Q: The target is the putative HNH nuclease YajD from Bacillus: MQPLTIPEIIKLYEQDKIIKFYKHPYWRKRIRMLALERDNSECQECKRKGKYSKGRNVHHIKELRDRPDLAYILSNLETLCIQCHNKEHGKEKNIVKKRCTIVDEERW

The starting design is a 64-residue minibinder: QSMAALAEAFHPPGTPEYDEAVAYIIAQEMSEREFERLYRNSAGADQAEMRRILRAYRRIRRQQ

Predicted structure:
């Protein structure tokens, strides 16, 4: 089972087909499972707040679109519950990330 | 076995081992020009990290 390469991931974004990355067996059957195992299948954001919630999704800390080189690097992955995962991808979270991203882009 | 398993064991962000593991993956998949374009187009917050990874990439390529 071969992982997707960085150019292949970039091409999936260009084609608006990134769902294929998340459906790919290398992600679903290997990398996602390694991250869940490391995190004991519990939401890491809830854990930081002293609470338990069942982990449901494995999230890229640095976004996959911005850092396809980190697609499979476990230190760039964390397990989140559905609520925390949706908050990370929600409009309020995206709006805040958008402002910070614009500032960082200018510094390049 | 996999680069992801090695990344967990050796690769806290901000360490040379992390930089080298990421650079090694890139070196298997991309030319230097392609990586420089990715690096230049990355709007990520940590440009110092990207520069460290690029330096590790260049070391790896010189040894290959």

How does it sit on the target?

A: All structures and binding effects here come from computation, not measurement. On the binder's second helix, Tyr18, Val22 and Ile26 cover target Asp69, Leu70 and Ile73, while binder Glu29 and Met30 meet target Ile6. Binder Leu38 rests on target Pro68, and binder Glu49 forms salt bridges with target Lys62 and Arg67.

Q: What comes of giving the binder phenylalanine in place of Ser2 and histidine in place of Pro13?

A: The pair is computed to be strongly unfavorable, with no reliable bound arrangement. Both are loop positions: Ser2 has no lasting target contact and Pro13 only grazes target Ser75, so the contacts don't explain the loss.

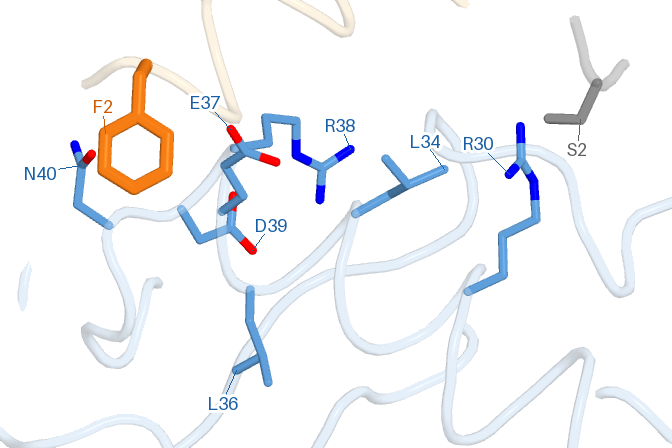
Phenylalanine (orange) in place of binder Ser2 (gray), with target residues in blue, including Arg30, Leu34 and Arg38. Throughout, dashed lines are the polar contacts of just the one model drawn; the text goes by what most predictions agree on, which may be fewer bonds.

Q: What about tyrosine in place of Ala7?

A: It is predicted to strengthen binding greatly, and this design becomes the reference, the best so far, on which later rounds build. On the first helix, alanine only brushes target Ile73 and Leu74. Tyrosine lies against target Pro3, Tyr26 and Tyr72, and its backbone hydrogen-bonds to that of target Leu74. Covering this largely nonpolar patch probably outweighs the packing that binder Tyr18 and Val22 lose.

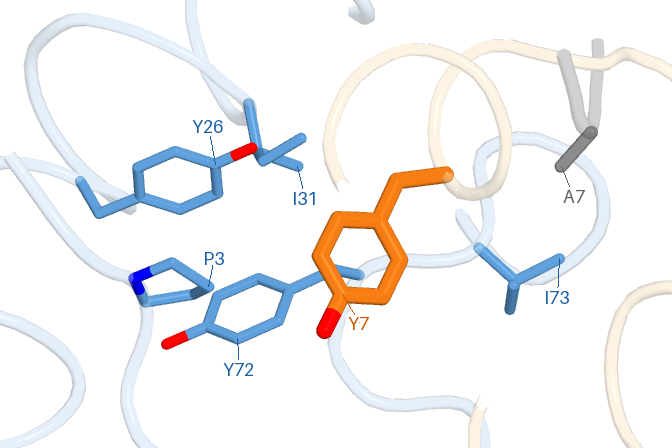
Tyrosine in place of binder Ala7, with target Pro3, Tyr26, Ile31, Tyr72 and Ile73.

Q: And tryptophan in place of Ala4, with arginine in place of Leu38?

A: That is expected to hurt badly, and no dependable pose emerges. Ala4, on the first helix, skims target Tyr26 and Arg30, while Leu38, on the third, sits against target Pro68 and Asp69. A charged side chain may cover proline poorly, or tryptophan may crowd the edge; this round cannot separate the two.

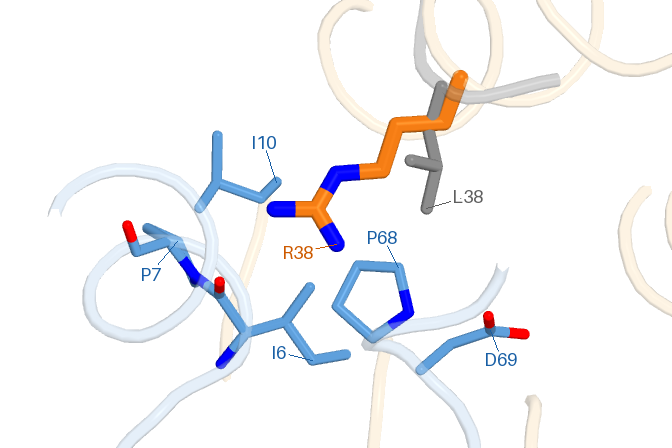
Arginine in place of binder Leu38, with target Ile6, Pro7, Ile10, Pro68 and Asp69.

Q: How do lysine in place of Leu6 and tryptophan in place of Tyr7 fare?

A: Together they are predicted to be highly deleterious, leaving the binder's placement uncertain. Leu6 has only a glancing contact with target Ile73, whereas Tyr7 is well seated. The larger ring may not fit there, though the added charge beside it could also matter.

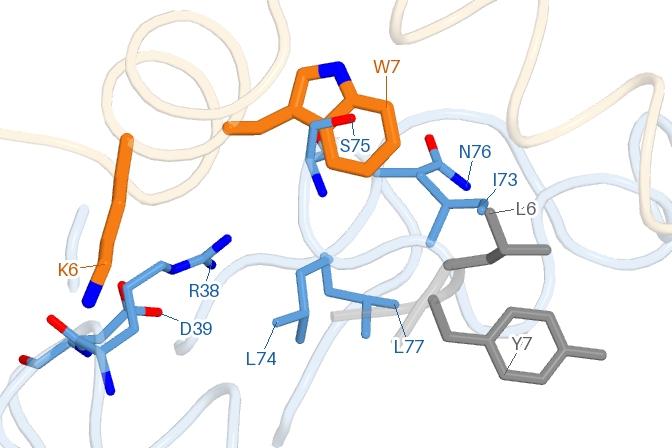
Lysine and tryptophan in place of binder Leu6 and Tyr7, with target Arg38, Ile73, Leu74 and Ser75.

Q: What of asparagine in place of Phe10 and tyrosine in place of Leu38?

A: This round is computed to be favorable, and both replacements enter the reference. Phe10, in a loop, hardly reaches target Arg38 and Ser75. Asparagine hydrogen-bonds to that arginine and to the serine's backbone, and rests on target Leu74, so a small amide seems suited to this polar spot. Binder Tyr38 keeps leucine's packing and adds a hydrogen bond to target Asp69, while binder Val22 regains target Ile73. Neither replacement can take sole credit.

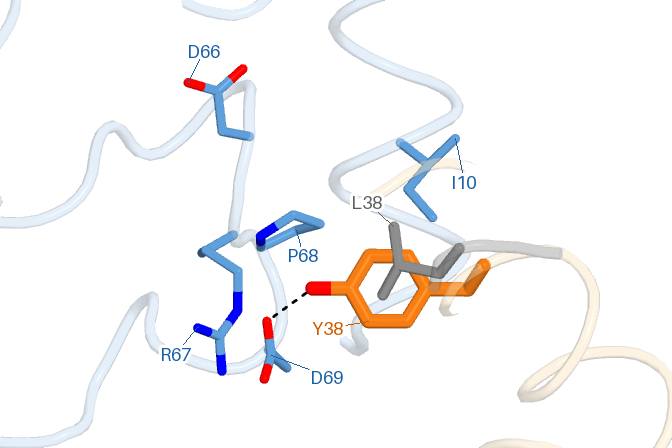
Tyrosine in place of binder Leu38, with target Arg67, Pro68 and Asp69.

Q: Suppose the binder has phenylalanine in place of Tyr7 and serine in place of Glu29?

A: The combination is predicted to weaken binding sharply, and yields no trustworthy pose. Phenylalanine lacks the hydroxyl of Tyr7, whose contacts by now include target Ile31. Glu29 lies along target Thr5 and Ile6 and hydrogen-bonds to the latter's backbone, which serine may be too short to reach. Either loss could be responsible.

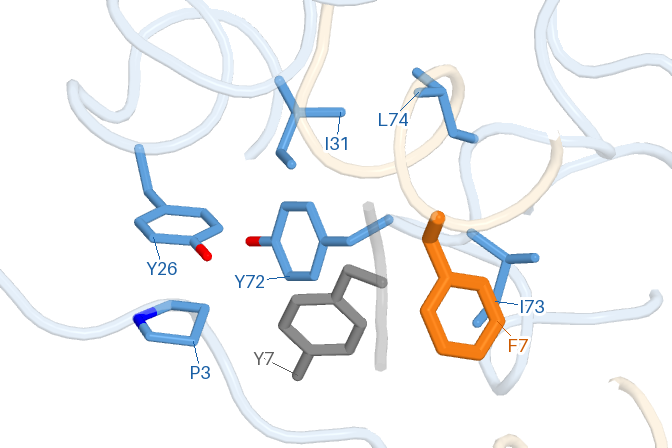
Phenylalanine in place of binder Tyr7, with target Pro3, Tyr26, Ile31 and Tyr72.

Q: And alanine in place of Glu8, with leucine in place of Tyr38?

A: They are predicted to be beneficial, and both are carried forward. On the first helix, Glu8 forms a salt bridge with target Arg30 and leans on target Leu34; alanine only brushes target Leu34 and Leu74. The restored leucine still covers target Pro68 and Asp69, without tyrosine's hydrogen bond. Since interactions disappear, the contacts don't account for the gain.

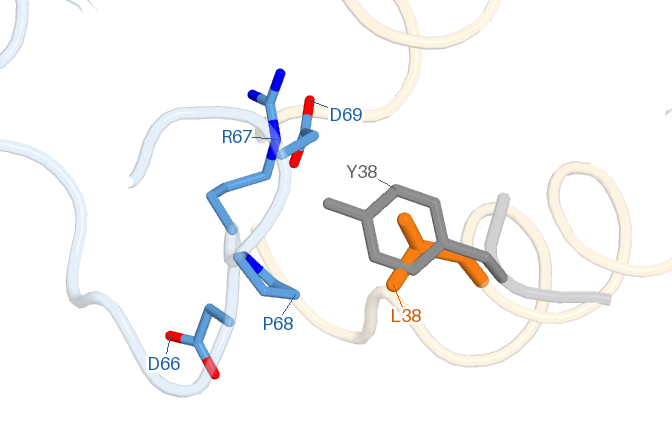
Leucine in place of binder Tyr38, with target Asp66, Arg67, Pro68 and Asp69.

Q: What does glutamine in place of Met30 do?

A: It is computed to be very unfavorable, with no convincing complex. From its loop, methionine nestles against target Ile6 and Pro7. Glutamine is similar in length but polar, which suggests that this surface needs a hydrophobic partner.

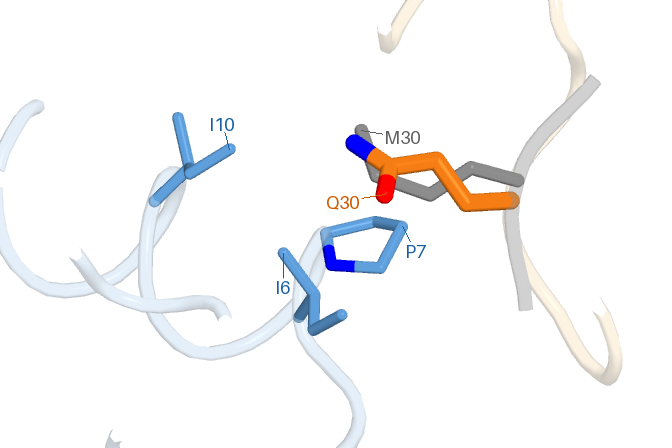
Glutamine in place of binder Met30, with target Ile6, Pro7 and Ile10.

Q: How about phenylalanine in place of Tyr7, now with leucine in place of Ile53?

A: This is expected to hurt. The binder shifts, Phe7 holds none of tyrosine's contacts, and binder Asn10 lets go of target Arg38, Leu74 and Ser75, although binder Ala8 gains target Ile73. On the fourth helix, residue 53 grazes target Arg67 either way, and leucine also skims target Asp69. The missing hydroxyl may cause the shift, but its effect is not isolated.

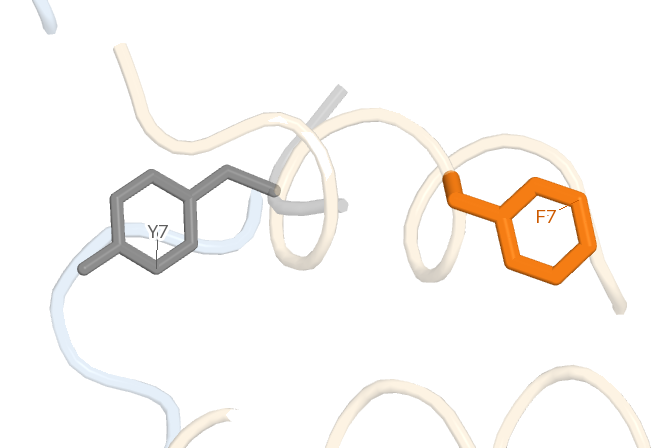
Phenylalanine in place of binder Tyr7, with no target residue near enough to draw.

Q: And tyrosine in place of both Ala4 and Val22?

A: These are predicted to weaken binding severely, and the binder finds no clear position. Ala4 scarcely meets target Tyr26, while Val22 fits against target Leu70 and Ile73. A ring may be too large where valine sits, though either replacement could be at fault.

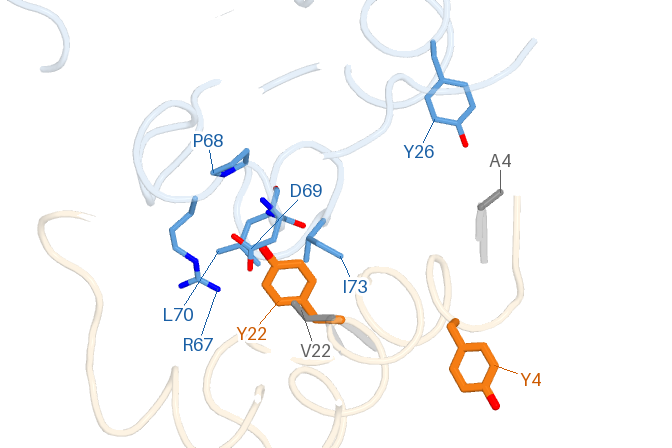
Tyrosine in place of binder Ala4 and Val22, with target Tyr26, Asp69, Leu70 and Ile73.

Q: What happens with aspartate in place of Asn10 and asparagine in place of Glu49?

A: The round is predicted to be strongly deleterious, without a reliable pose. Aspartate lacks the amide hydrogen that Asn10 may donate to the backbone of target Ser75. On the fourth helix, neutral asparagine cannot reproduce the salt bridges from Glu49 to target Lys62 and Arg67. Both are plausible causes.

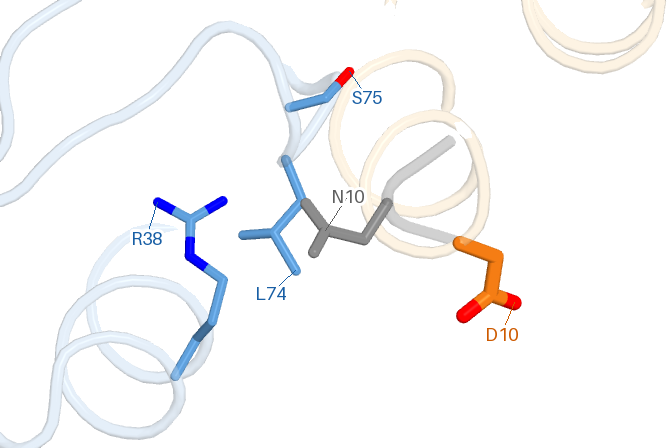
Aspartate in place of binder Asn10, with target Arg38, Leu74 and Ser75.

Q: What about glycine in place of Ala8, with leucine in place of Ile53?

A: The pair is computed to be unfavorable. Both positions touch the target only lightly, before and after. Elsewhere, binder Tyr7 loses its backbone hydrogen bond with target Leu74, and binder Asp46 loses its packing and salt bridge with target Lys62. Glycine may loosen the first helix, but leucine could contribute too.

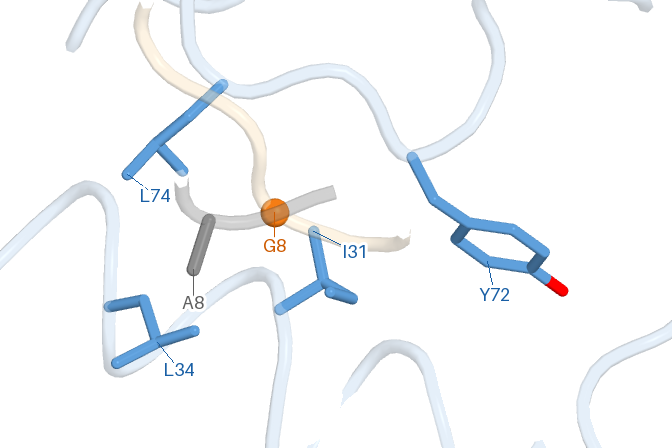
Glycine in place of binder Ala8, with target Ile31, Leu34, Tyr72 and Leu74.

Q: And glycine in place of Leu6, with methionine in place of Ile26?

A: They are predicted to weaken binding. Binder residue 6 still grazes target Ile73, and residue 26 still rests on target Asp69. Binder Ala8 and Ala9 gain backbone hydrogen bonds to the target, but binder Tyr7 loses target Tyr26, Ile31 and Leu74. A more flexible first helix might explain that exchange, though methionine's share is unknown.

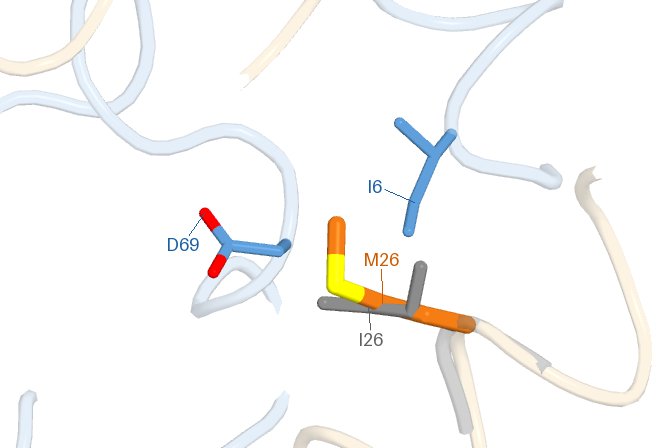
Methionine in place of binder Ile26, with target Ile6 and Asp69.

Q: How does valine in place of Tyr7 compare?

A: It is predicted to be about neutral, so the reference stands. Valine makes no lasting target contact, the binder shifts, and its Asn10 loses its partners. Meanwhile binder Ala8 settles on target Ile73, binder Ala45 meets target Arg67, and binder Ser42 hydrogen-bonds to the backbone of target Asp66. This alternative fit apparently compensates for the missing ring.

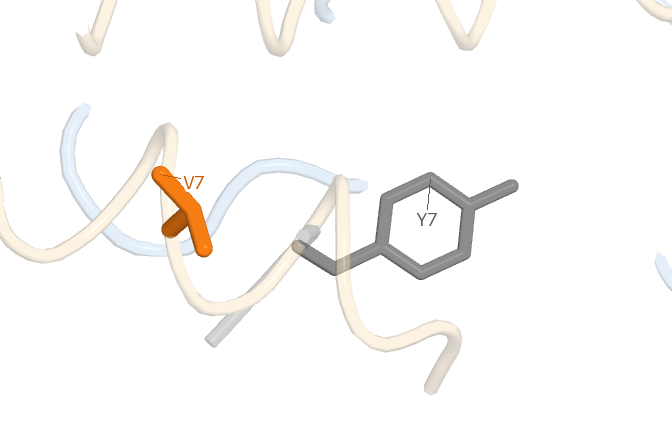
Valine in place of binder Tyr7, with no target residue near enough to draw.

Q: What about asparagine in place of Asp46?

A: That is expected to hurt greatly, and no well-defined complex results. From a loop, Asp46 lies against target Lys62 and forms salt bridges with it and with target Arg67. Asparagine has nearly the same shape, so the negative charge is probably what matters.

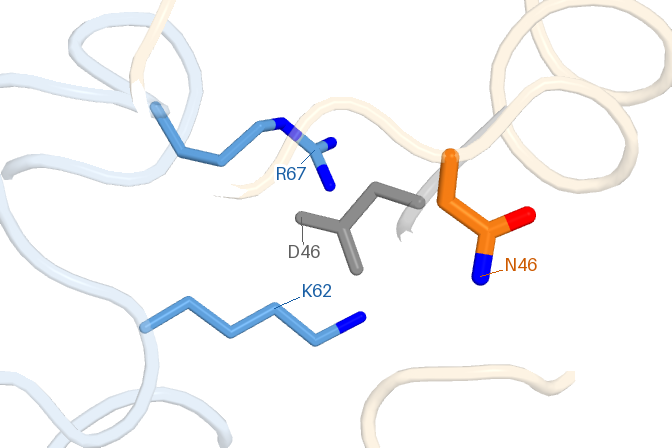
Asparagine in place of binder Asp46, with target Lys62 and Arg67.

Q: And methionine in place of Tyr18?

A: It is computed to be highly unfavorable. In the reference, Tyr18 only skirts target Arg67, Leu70, Ile73 and Ser75. Methionine presses against target Ile73 and binder Val22 gains target Asp69, but binder Asp46 loses its salt bridges to target Lys62 and Arg67. Tyrosine may help hold the arrangement that lets those charges meet.

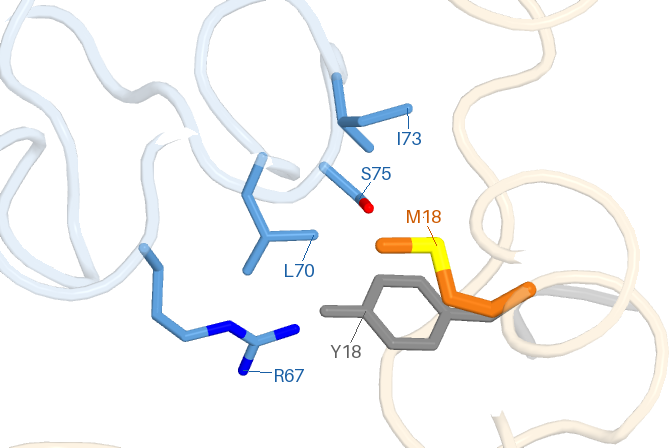
Methionine in place of binder Tyr18, with target Arg67, Leu70, Ile73 and Ser75.

Q: What follows from tryptophan in place of Asn10 and serine in place of Pro13?

A: The two are predicted to be very deleterious, with the pose left unresolved. Tryptophan is unlikely to reproduce asparagine's hydrogen bonds to target Arg38 and Ser75. Pro13 hardly contacts that serine, but removing its rigid ring could also loosen the binder's loop.

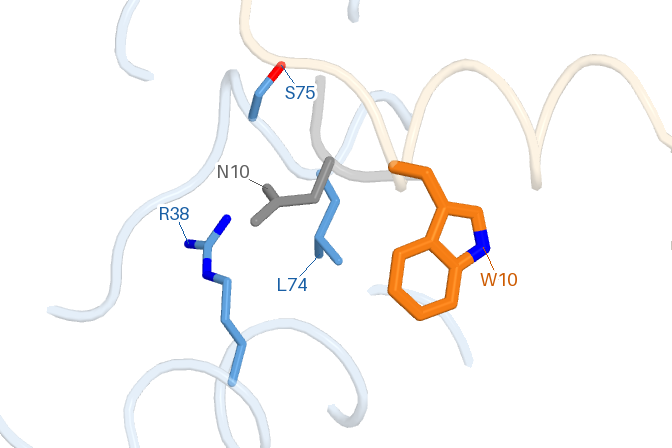
Tryptophan in place of binder Asn10, with target Arg38, Leu74 and Ser75.

Q: And arginine in place of Glu49?

A: It is predicted to weaken binding drastically, and no credible pose remains. Glutamate pairs with target Lys62 and Arg67, so reversing its charge likely turns attraction into repulsion.

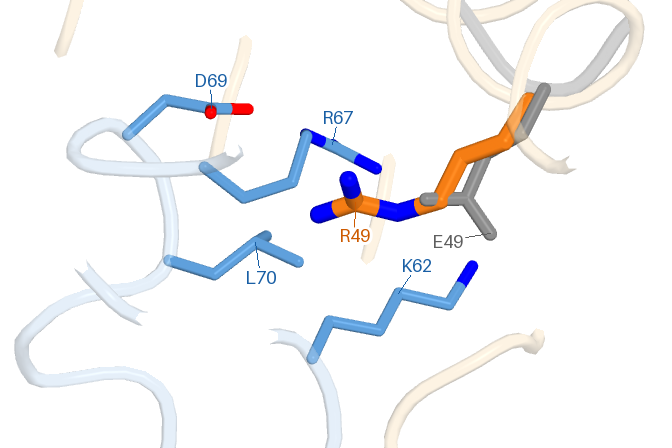
Arginine in place of binder Glu49, with target Lys62, Arg67, Asp69 and Leu70.

Q: Which design is best overall?

A: The reference from the seventh round: QSMAALYAANHPPGTPEYDEAVAYIIAQEMSEREFERLYRNSAGADQAEMRRILRAYRRIRRQQ

It has tyrosine in place of Ala7, alanine in place of Glu8 and asparagine in place of Phe10. Together these are predicted to strengthen binding greatly over the start, and the interface is modelled with confidence.

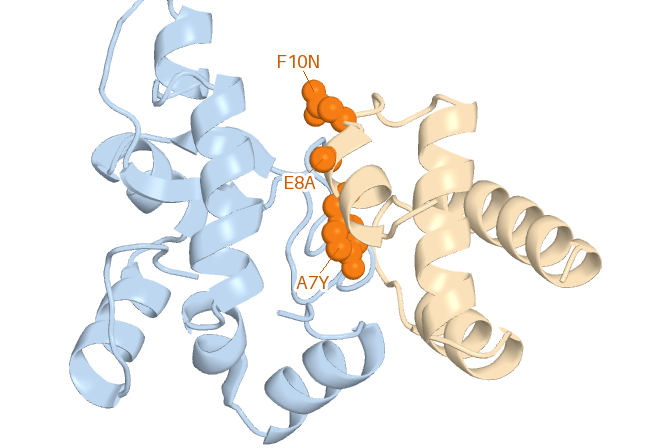
The final complex, with the target pale blue, the binder pale orange and side chains that differ from the start as orange spheres.

Q: So what does this target want from a binder?

A: The predictions favor acidic side chains at binder positions 46 and 49, facing target Lys62 and Arg67, and hydrophobic methionine at 30 against target Ile6 and Pro7. They favor tyrosine at binder position 7, though valine does about as well in a shifted pose, and tyrosine at 18 despite its light contacts.

Paired replacements suggest, less firmly, that the binder should keep alanine at 8, hydrogen-bonding asparagine at 10 and glutamate at 29, compact valine at 22, and leucine or tyrosine at 38. The predictions argue most clearly against neutralizing Asp46, reversing the charge of Glu49 or making position 30 polar, and more tentatively against glycine in the first helix or bulky rings at 4, 10 and 22.